Side-chain substitutions in a minibinder against a HEPN domain-containing protein

The target is a bacterial HEPN domain-containing protein.

Target sequence: MKAFQEFIDKGLIRKEKIDFSQVVRVLAKAQRSAKSAKVLFADGDFEGSYQLAYEAMLLSGRALIFSHGFKPRAAGSHKITIGFVEKVLGKEETILVFKFDKMRKNRHYLIYGAGLSISETEAKNAISSAKEFVSEIEKLVQKKNPQKKLFQY

Starting minibinder sequence: DEDEDEEEKKYEKLMKKLFKALMKKNKRKGNTDIEEFRKQFDELEDEVLGKDEDEIEEVIKDILNQ

Computed backbone of the complex, before any changes:
């Protein structure tokens, strides 16, 4: 797809040899972060829950990039990851990408000390969004599993 | 990767500086509209994506001089 070439031309991603064991490990980290977000939610730590839900989405997006044979530039990697995921998921998942990007933007206010607090409802919605997002990414990453492709021949 | 972690931390530090510079500019101009601030910061984030540290520092300086 020419969309990936635009990212390469702008220096936002670079071609990388696929290490699918790394892809699987990063996805496992994403799943663990999503689980931990539920634990923090149950403990009443809504900001911590929100941040771990965001981390789950970010890690799964990175796994998607790695599974395509790319690596994002470290500077601005969060925004680059969202742009990449948008190109792969397309218009069918516009709402999920919007939620991911909104959470990234809100993170600026949380970590830069702008006085943002996260409500119980916002944390609950973040957990739900992360679960759905990670699930969609897992489906796409599994299609790229070399073991699965080998058996298809 | 330790080098990539450090580079990401440097970027976050620059983004924090950019965020604070924009806050100072809006405070000087009397702008208290949070949604307008969000739009301005989103545009700056888009502008600096792909820029190096020196280029981002220049954007920060320009904002502080406005």
């Amino acid at each position: 797809m020419k969309a990936f070439q635009e990212f390469i031309d702008k220096g936002l991603i670079r071609k990388e040899k696929i290490d699918f064991s790394q892809v699987v490990r990063v996805l496992a980290k994403a799943q663990r972060s999503a689980k931990s977000a539920k634990v923090l939610f149950a403990d009443g730590d809504f900001e911590g829950s929100y941040q771990l839900a965001y981390e789950a989405m970010l890690l799964s997006g990175r796994a998607l990039i790695f599974s395509h044979g790319f690596k994002p530039r470290a500077a601005g990697s969060h925004k680059i990851t969202i742009g990449f995921v948008e190109k792969v998921l397309g218009k069918e998942e516009t709402i999920l990408v919007f939620k991911f990007d909104k959470m990234r933007k809100n993170r600026h206010y949380l970590i830069y000390g702008a006085g943002l607090s996260i409500s119980e409802t916002e944390a609950k919605n973040a957990i739900s969004s992360a679960k759905e997002f990670v699930s969609e990414i897992e489906k796409l990453v599994q299609k790229k599993n070399p073991q699965k492709k080998l058996f298809q021949y | 990767d330790e080098d990539e972690d450090e580079e990401e931390k440097k970027y976050e530090k620059l983004m924090k500086k950019l965020f604070k510079a924009l806050m100072k500019k809006n405070k000087r101009k009397g702008n208290t509209d949070i949604e307008e601030f969000r739009k301005q910061f989103d545009e700056l984030e888009d502008e600096v994506l792909g820029k190096d540290e020196d280029e981002i520092e220049e954007v920060i300086k320009d904002i502080l001089n406005q």

All structures and effects on binding described here are predicted by computation, and none has been measured at the bench.

The first design carries p.Phe41Ser in binder helix 2, where the phenylalanine rests against target His108. It underperforms the starting sequence in silico, which stays the running best. The variant cannot be placed reliably on the target, but a small polar serine presumably fails to replace the ring's packing.

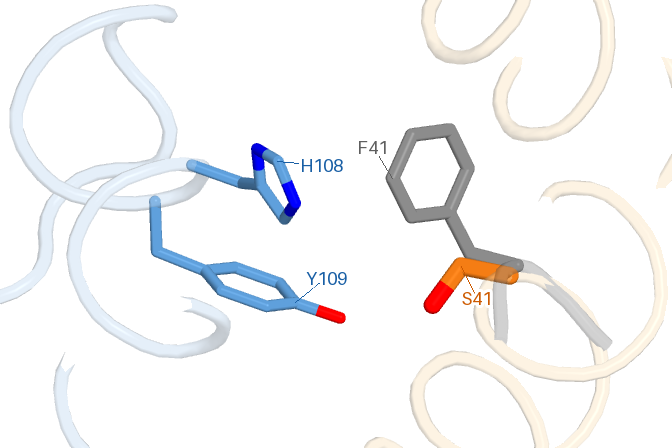
The p.Phe41Ser variant laid onto the starting pose, with the old side chain gray, the new one orange, and target His108 and Tyr109 blue. Each close-up shows one of several predicted models, with close polar atoms joined by dashes; only those that persist from model to model count as bonds in the text.

One turn along, p.Glu45Ala removes a glutamate that lies against target Lys79, forms a salt bridge with Arg104 and hydrogen-bonds to His108. Predicted affinity decreases sharply, and the mutation is dropped. No dependable pose emerges here either, though alanine can make neither polar bond, which probably explains the cost.

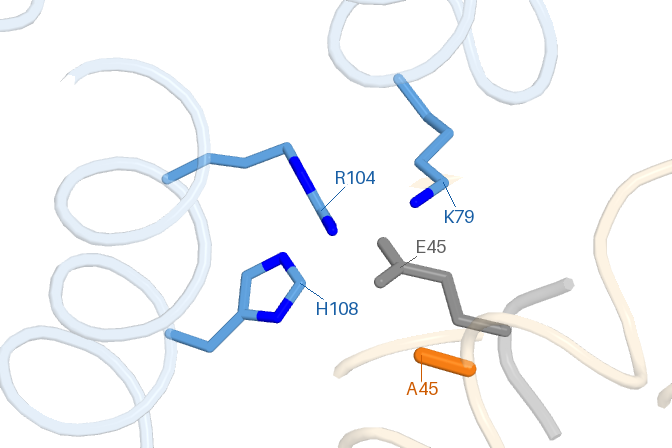
The p.Glu45Ala site with target Lys79, Arg104 and His108.

In helix 1, p.Glu4Tyr replaces a glutamate salt-bridged to target Arg14 and Lys71. This design far outperforms the start in silico and becomes the running best. Tyr4 lies along target Lys71, Pro72, Arg73 and Ala74 and hydrogen-bonds to the Pro72 backbone. Binder Glu8 gains packing against target Ala74 while losing a hydrogen bond to His78. A broad ring with a hydroxyl seems to suit this stretch better than ion pairs, which must compete with water.

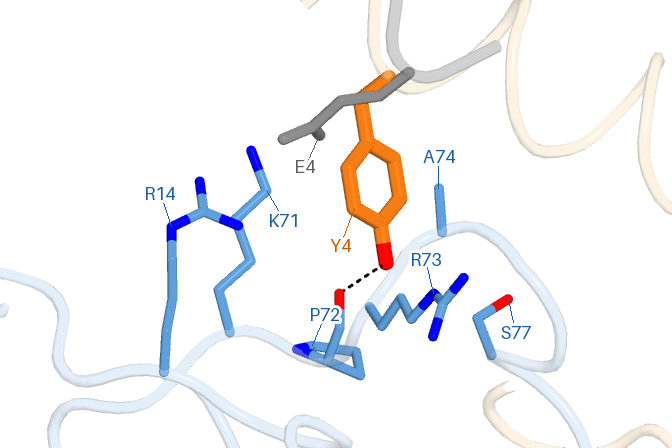
The p.Glu4Tyr site with target Arg14, Lys71 to Ala74, and Ser77.

The next design, p.Glu12Gln + p.Phe19His, alters helix 1 twice. Glu12 pairs with target Arg107 and hydrogen-bonds to Tyr112, while Phe19 nestles among target His108, Tyr109, Tyr112 and Ala114. The combination is expected to hurt and is set aside. Gln12 bonds to target His108 and touches Tyr112, whereas His19 engages only Tyr109. The salt bridge to Arg107 disappears, as does one between binder Glu8 and target Arg62. Lost charge pairing and reduced packing could both contribute, and neither mutation can be singled out.

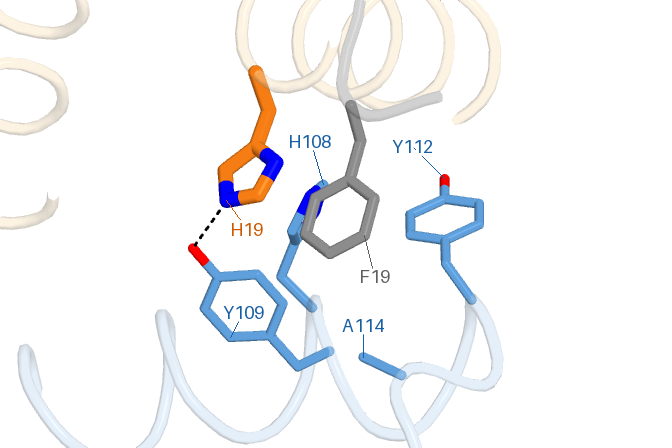
The p.Phe19His site with target His108, Tyr109, Tyr112 and Ala114.

In helix 2, p.Asp42Val changes an aspartate that both packs and pairs its charge with target Lys105. Predicted affinity decreases, so Asp42 stays. Valine still touches the lysine but cannot form the salt bridge, the likely source of the penalty. Backbone bonding to target Arg73 also shifts from binder Gly50 and Lys51 to Leu49.

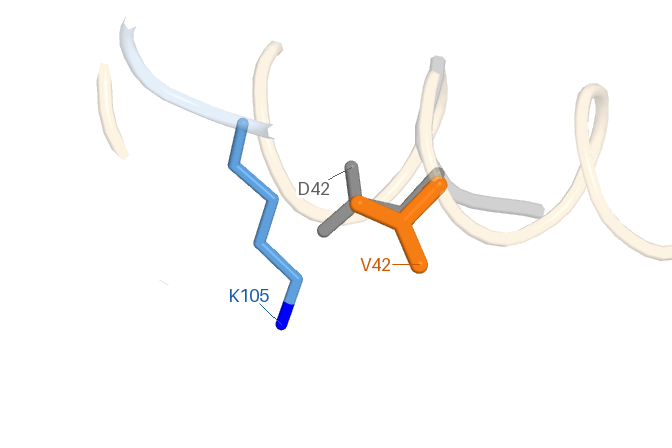
The p.Asp42Val site beside target Lys105.

With p.Phe37Met, a flexible chain replaces the helix 2 ring that leans on target Tyr109. The design underperforms the running best in silico and is discarded. Met37 only grazes Tyr109, and binder Glu12 and Phe19 lose their respective contacts with target Tyr112 and His108. Phenylalanine's shape may fit the tyrosine more closely.

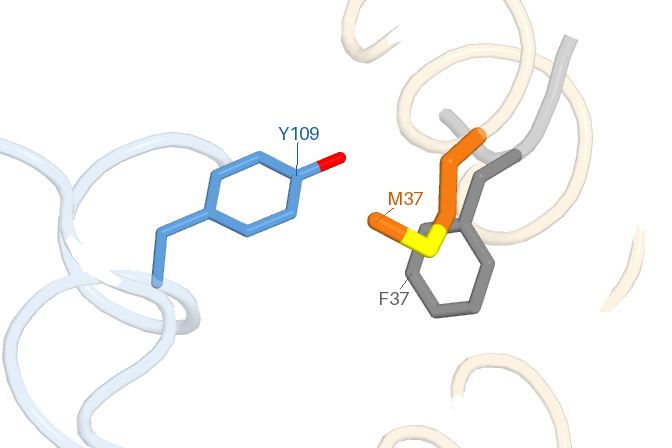
The p.Phe37Met site beside target Tyr109.

The mutation p.Asp42Gly removes altogether the side chain paired with target Lys105. It is expected to hurt greatly and is not kept. Gly42 scarcely reaches the lysine, and binder Glu45 no longer rests on target Lys79. Unlike valine, glycine gives up packing as well as charge, and it may also destabilize the helix.

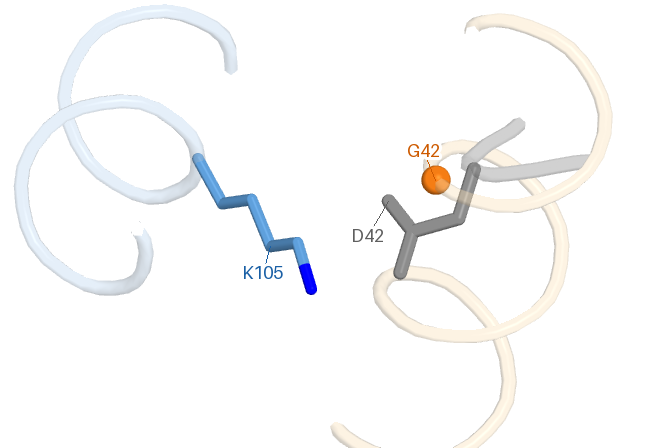
The p.Asp42Gly site beside target Lys105.

At the same position, p.Asp42Glu lengthens the acidic partner of target Lys105 by one methylene. Predicted affinity decreases, and aspartate is again retained. Glutamate preserves both the packing and the salt bridge, so the contacts do not explain the result.

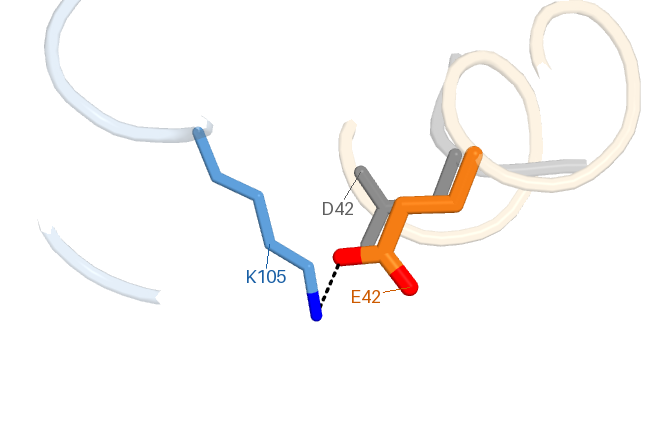
The p.Asp42Glu site beside target Lys105.

The design p.Met15Leu + p.Leu49Phe involves both helices. Met15 in helix 1 only brushes target Tyr112, while Leu49 in helix 2 sits against target Leu12, Lys79 and Ile80. The pair outperforms the running best in silico and takes its place. Leu15 makes only light contact with target His108 and Tyr112. Phe49 keeps the leucine's partners, adds target Gly76 and takes over backbone bonding to Arg73 from binder Gly50 and Lys51, while binder Glu12 loses its bond to target Tyr112. Fuller packing by the ring is a plausible cause, although the two mutations are not tested apart.

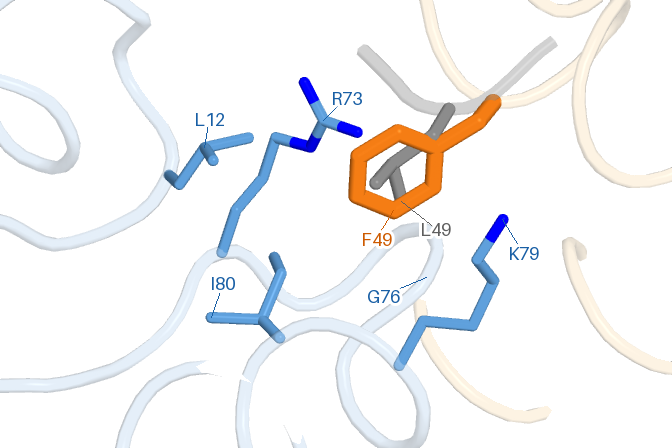
The p.Leu49Phe site with target Leu12, Arg73, Gly76, Lys79 and Ile80.

Next, p.Glu7Lys reverses the charge of a helix 1 residue that just skims target Ala74. Predicted affinity is essentially unchanged, and the running best keeps Glu7. Lysine makes the same faint contact, suggesting that charge matters little at this edge of the interface.

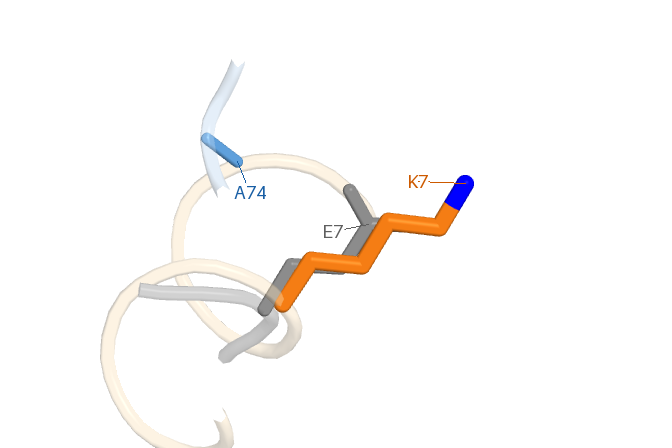
The p.Glu7Lys site beside target Ala74.

Two helix 1 side chains shrink in p.Leu15Ala + p.Phe19Thr. Leu15 lightly touches target His108 and Tyr112, and Phe19 covers both along with Tyr109 and Ala114. In silico this design underperforms by a wide margin, and it is abandoned. Ala15 only grazes target His108, while Thr19 keeps His108 and Tyr112 but loses Tyr109 and Ala114. Binder Glu45 also loses its hydrogen bond to His108. The smaller residues probably leave this aromatic patch poorly covered, though their separate shares are unknown.

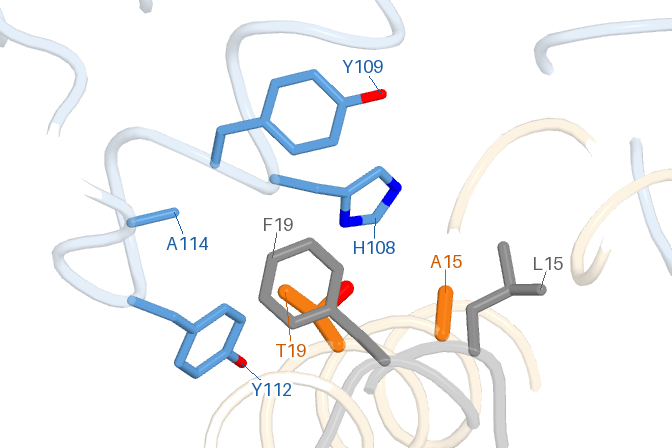
The p.Leu15Ala + p.Phe19Thr sites with target His108, Tyr109, Tyr112 and Ala114.

Also in helix 1, p.Tyr11Glu replaces a ring lying over the target loop residues Ala75 and Gly76. Predicted affinity decreases steeply, so Tyr11 remains. Glu11 touches Ala75 and hydrogen-bonds to the Gly76 backbone, while binder Phe49 loses its backbone bond to target Arg73. The new bond apparently cannot repay the lost ring packing and the cost of stripping water from a carboxylate.

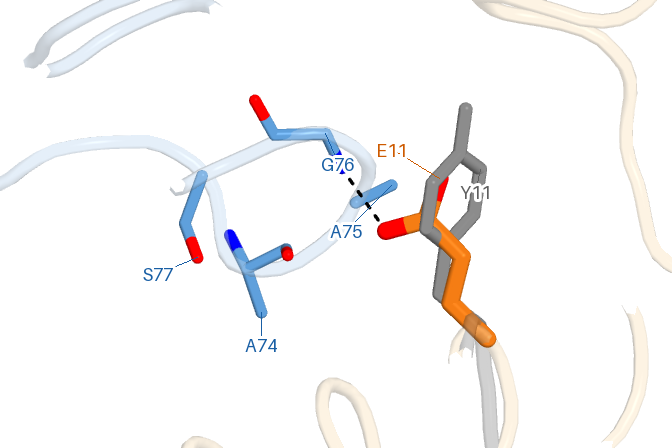
The p.Tyr11Glu site with target Ala74 to Ser77.

The mutation p.Phe37Trp enlarges the helix 2 ring that meets target Tyr109. It is expected to hurt and is left out. Trp37 finds no stable contact with the target. Although binder Phe41 now reaches Tyr109, binder Arg38 and Glu45 lose their hydrogen bonds to target Asn106 and His108, respectively. Together with the methionine result, this suggests that shape matters here beyond hydrophobicity alone.

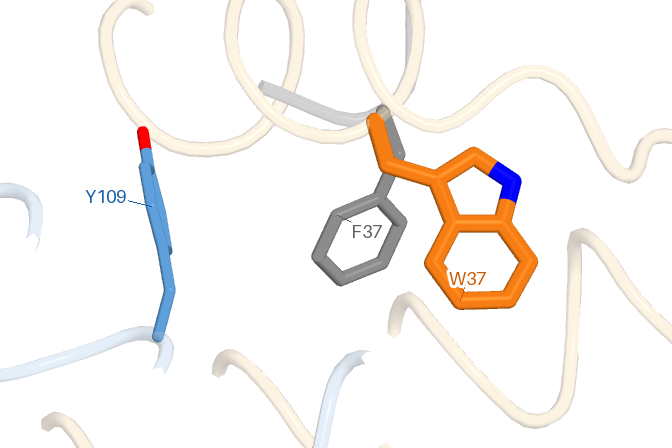
The p.Phe37Trp site beside target Tyr109.

Near the end of helix 2, p.Phe49Asn puts a polar amide in place of the ring contacting target Leu12, Gly76, Lys79 and Ile80. The design underperforms in silico, leaving the running best as it is. Asn49 hydrogen-bonds to target Arg73 but keeps none of the packing, probably because it is too short and polar for this surface.

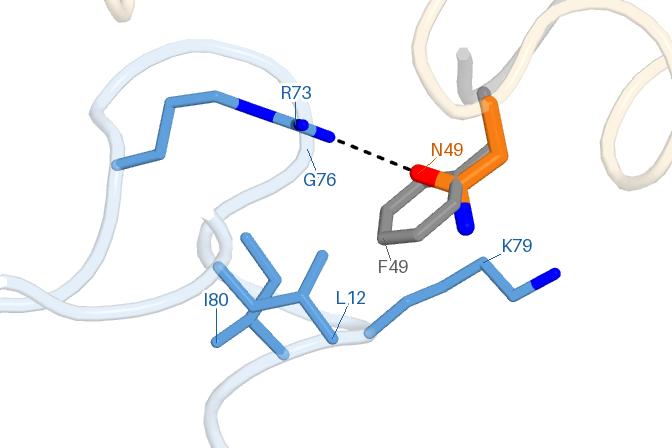
The p.Phe49Asn site with target Leu12, Arg73, Gly76, Lys79 and Ile80.

With p.Phe49Gly, the side chain facing those same target residues is removed entirely. Predicted affinity decreases, and Phe49 is kept. Gly49 retains only the backbone bond to target Arg73, while binder Lys20 gains a bond to the backbone of target Tyr112. As with asparagine, hydrogen bonding appears unable to substitute for nonpolar bulk.

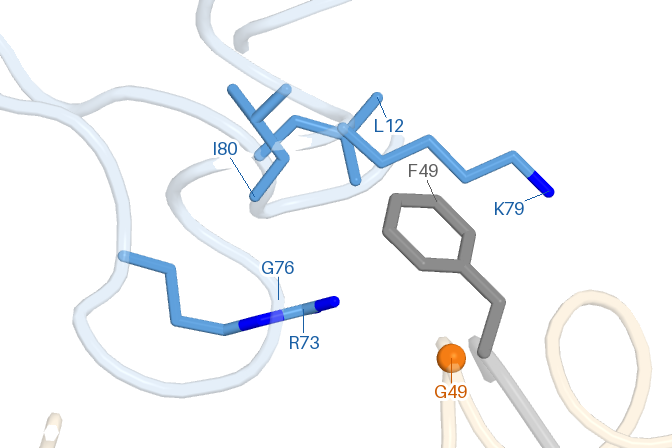
The p.Phe49Gly site with target Leu12, Arg73, Gly76, Lys79 and Ile80.

The neighbouring mutation p.Gly50Glu changes the residue that closes helix 2, a glycine with no persistent target contact. Predicted affinity increases, and this design becomes the running best. Glu50 has no persistent contact either, so the contacts offer no explanation. Glutamate might steady the helix or be drawn to the target's positive charge from a distance.

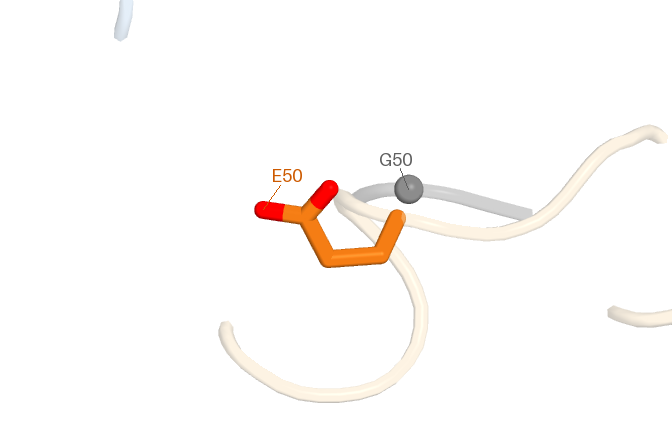
The p.Gly50Glu site, with no target residue near enough to draw.

The best design overall is p.Glu4Tyr + p.Met15Leu + p.Leu49Phe + p.Gly50Glu. It far outperforms the starting sequence in silico, and its interface is predicted with confidence.

Final sequence: DEDYDEEEKKYEKLLKKLFKALMKKNKRKGNTDIEEFRKQFDELEDEVFEKDEDEIEEVIKDILNQ

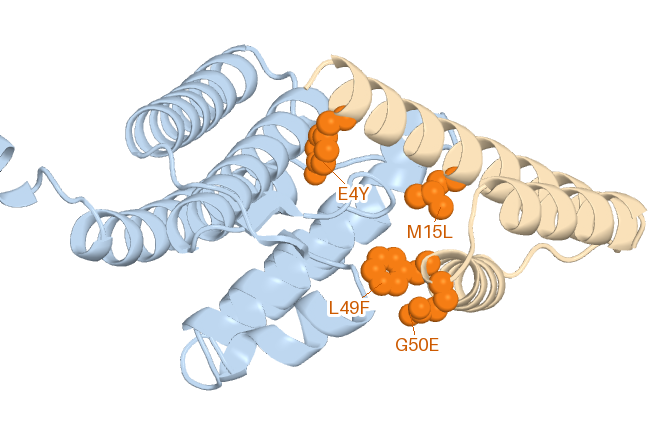
The final complex, with the target pale blue, the binder pale orange, and side chains that differ from the start as orange spheres.

The predictions favor a binder that lays aromatic rings on two regions of this target. In one, binder Tyr4 covers target Lys71 to Ala74, binder Tyr11 covers Ala75 and Gly76, and binder Phe49 supplies nonpolar bulk against Leu12, Gly76, Lys79 and Ile80. In the other, binder Phe19, Phe37 and Phe41 meet the patch formed by target His108, Tyr109 and Tyr112, although the evidence for Phe19 comes only from paired mutations.

Around these rings, the predictions favor acidic side chains facing the target's basic ones, particularly binder Glu45 opposite Arg104 and a short aspartate at position 42 opposite Lys105. Binder Glu8, Glu12 and Asp46 add modelled salt bridges that are not tested individually. Position 7 accepts either charge, and position 50 fares better with glutamate than with glycine. The changes to avoid are small or polar replacements for the packing rings, methionine or tryptophan at position 37, and loss of the acids at positions 42 and 45. A salt bridge is not always the preferred contact, however, since at position 4 the predictions strongly favor tyrosine over a charge-paired glutamate.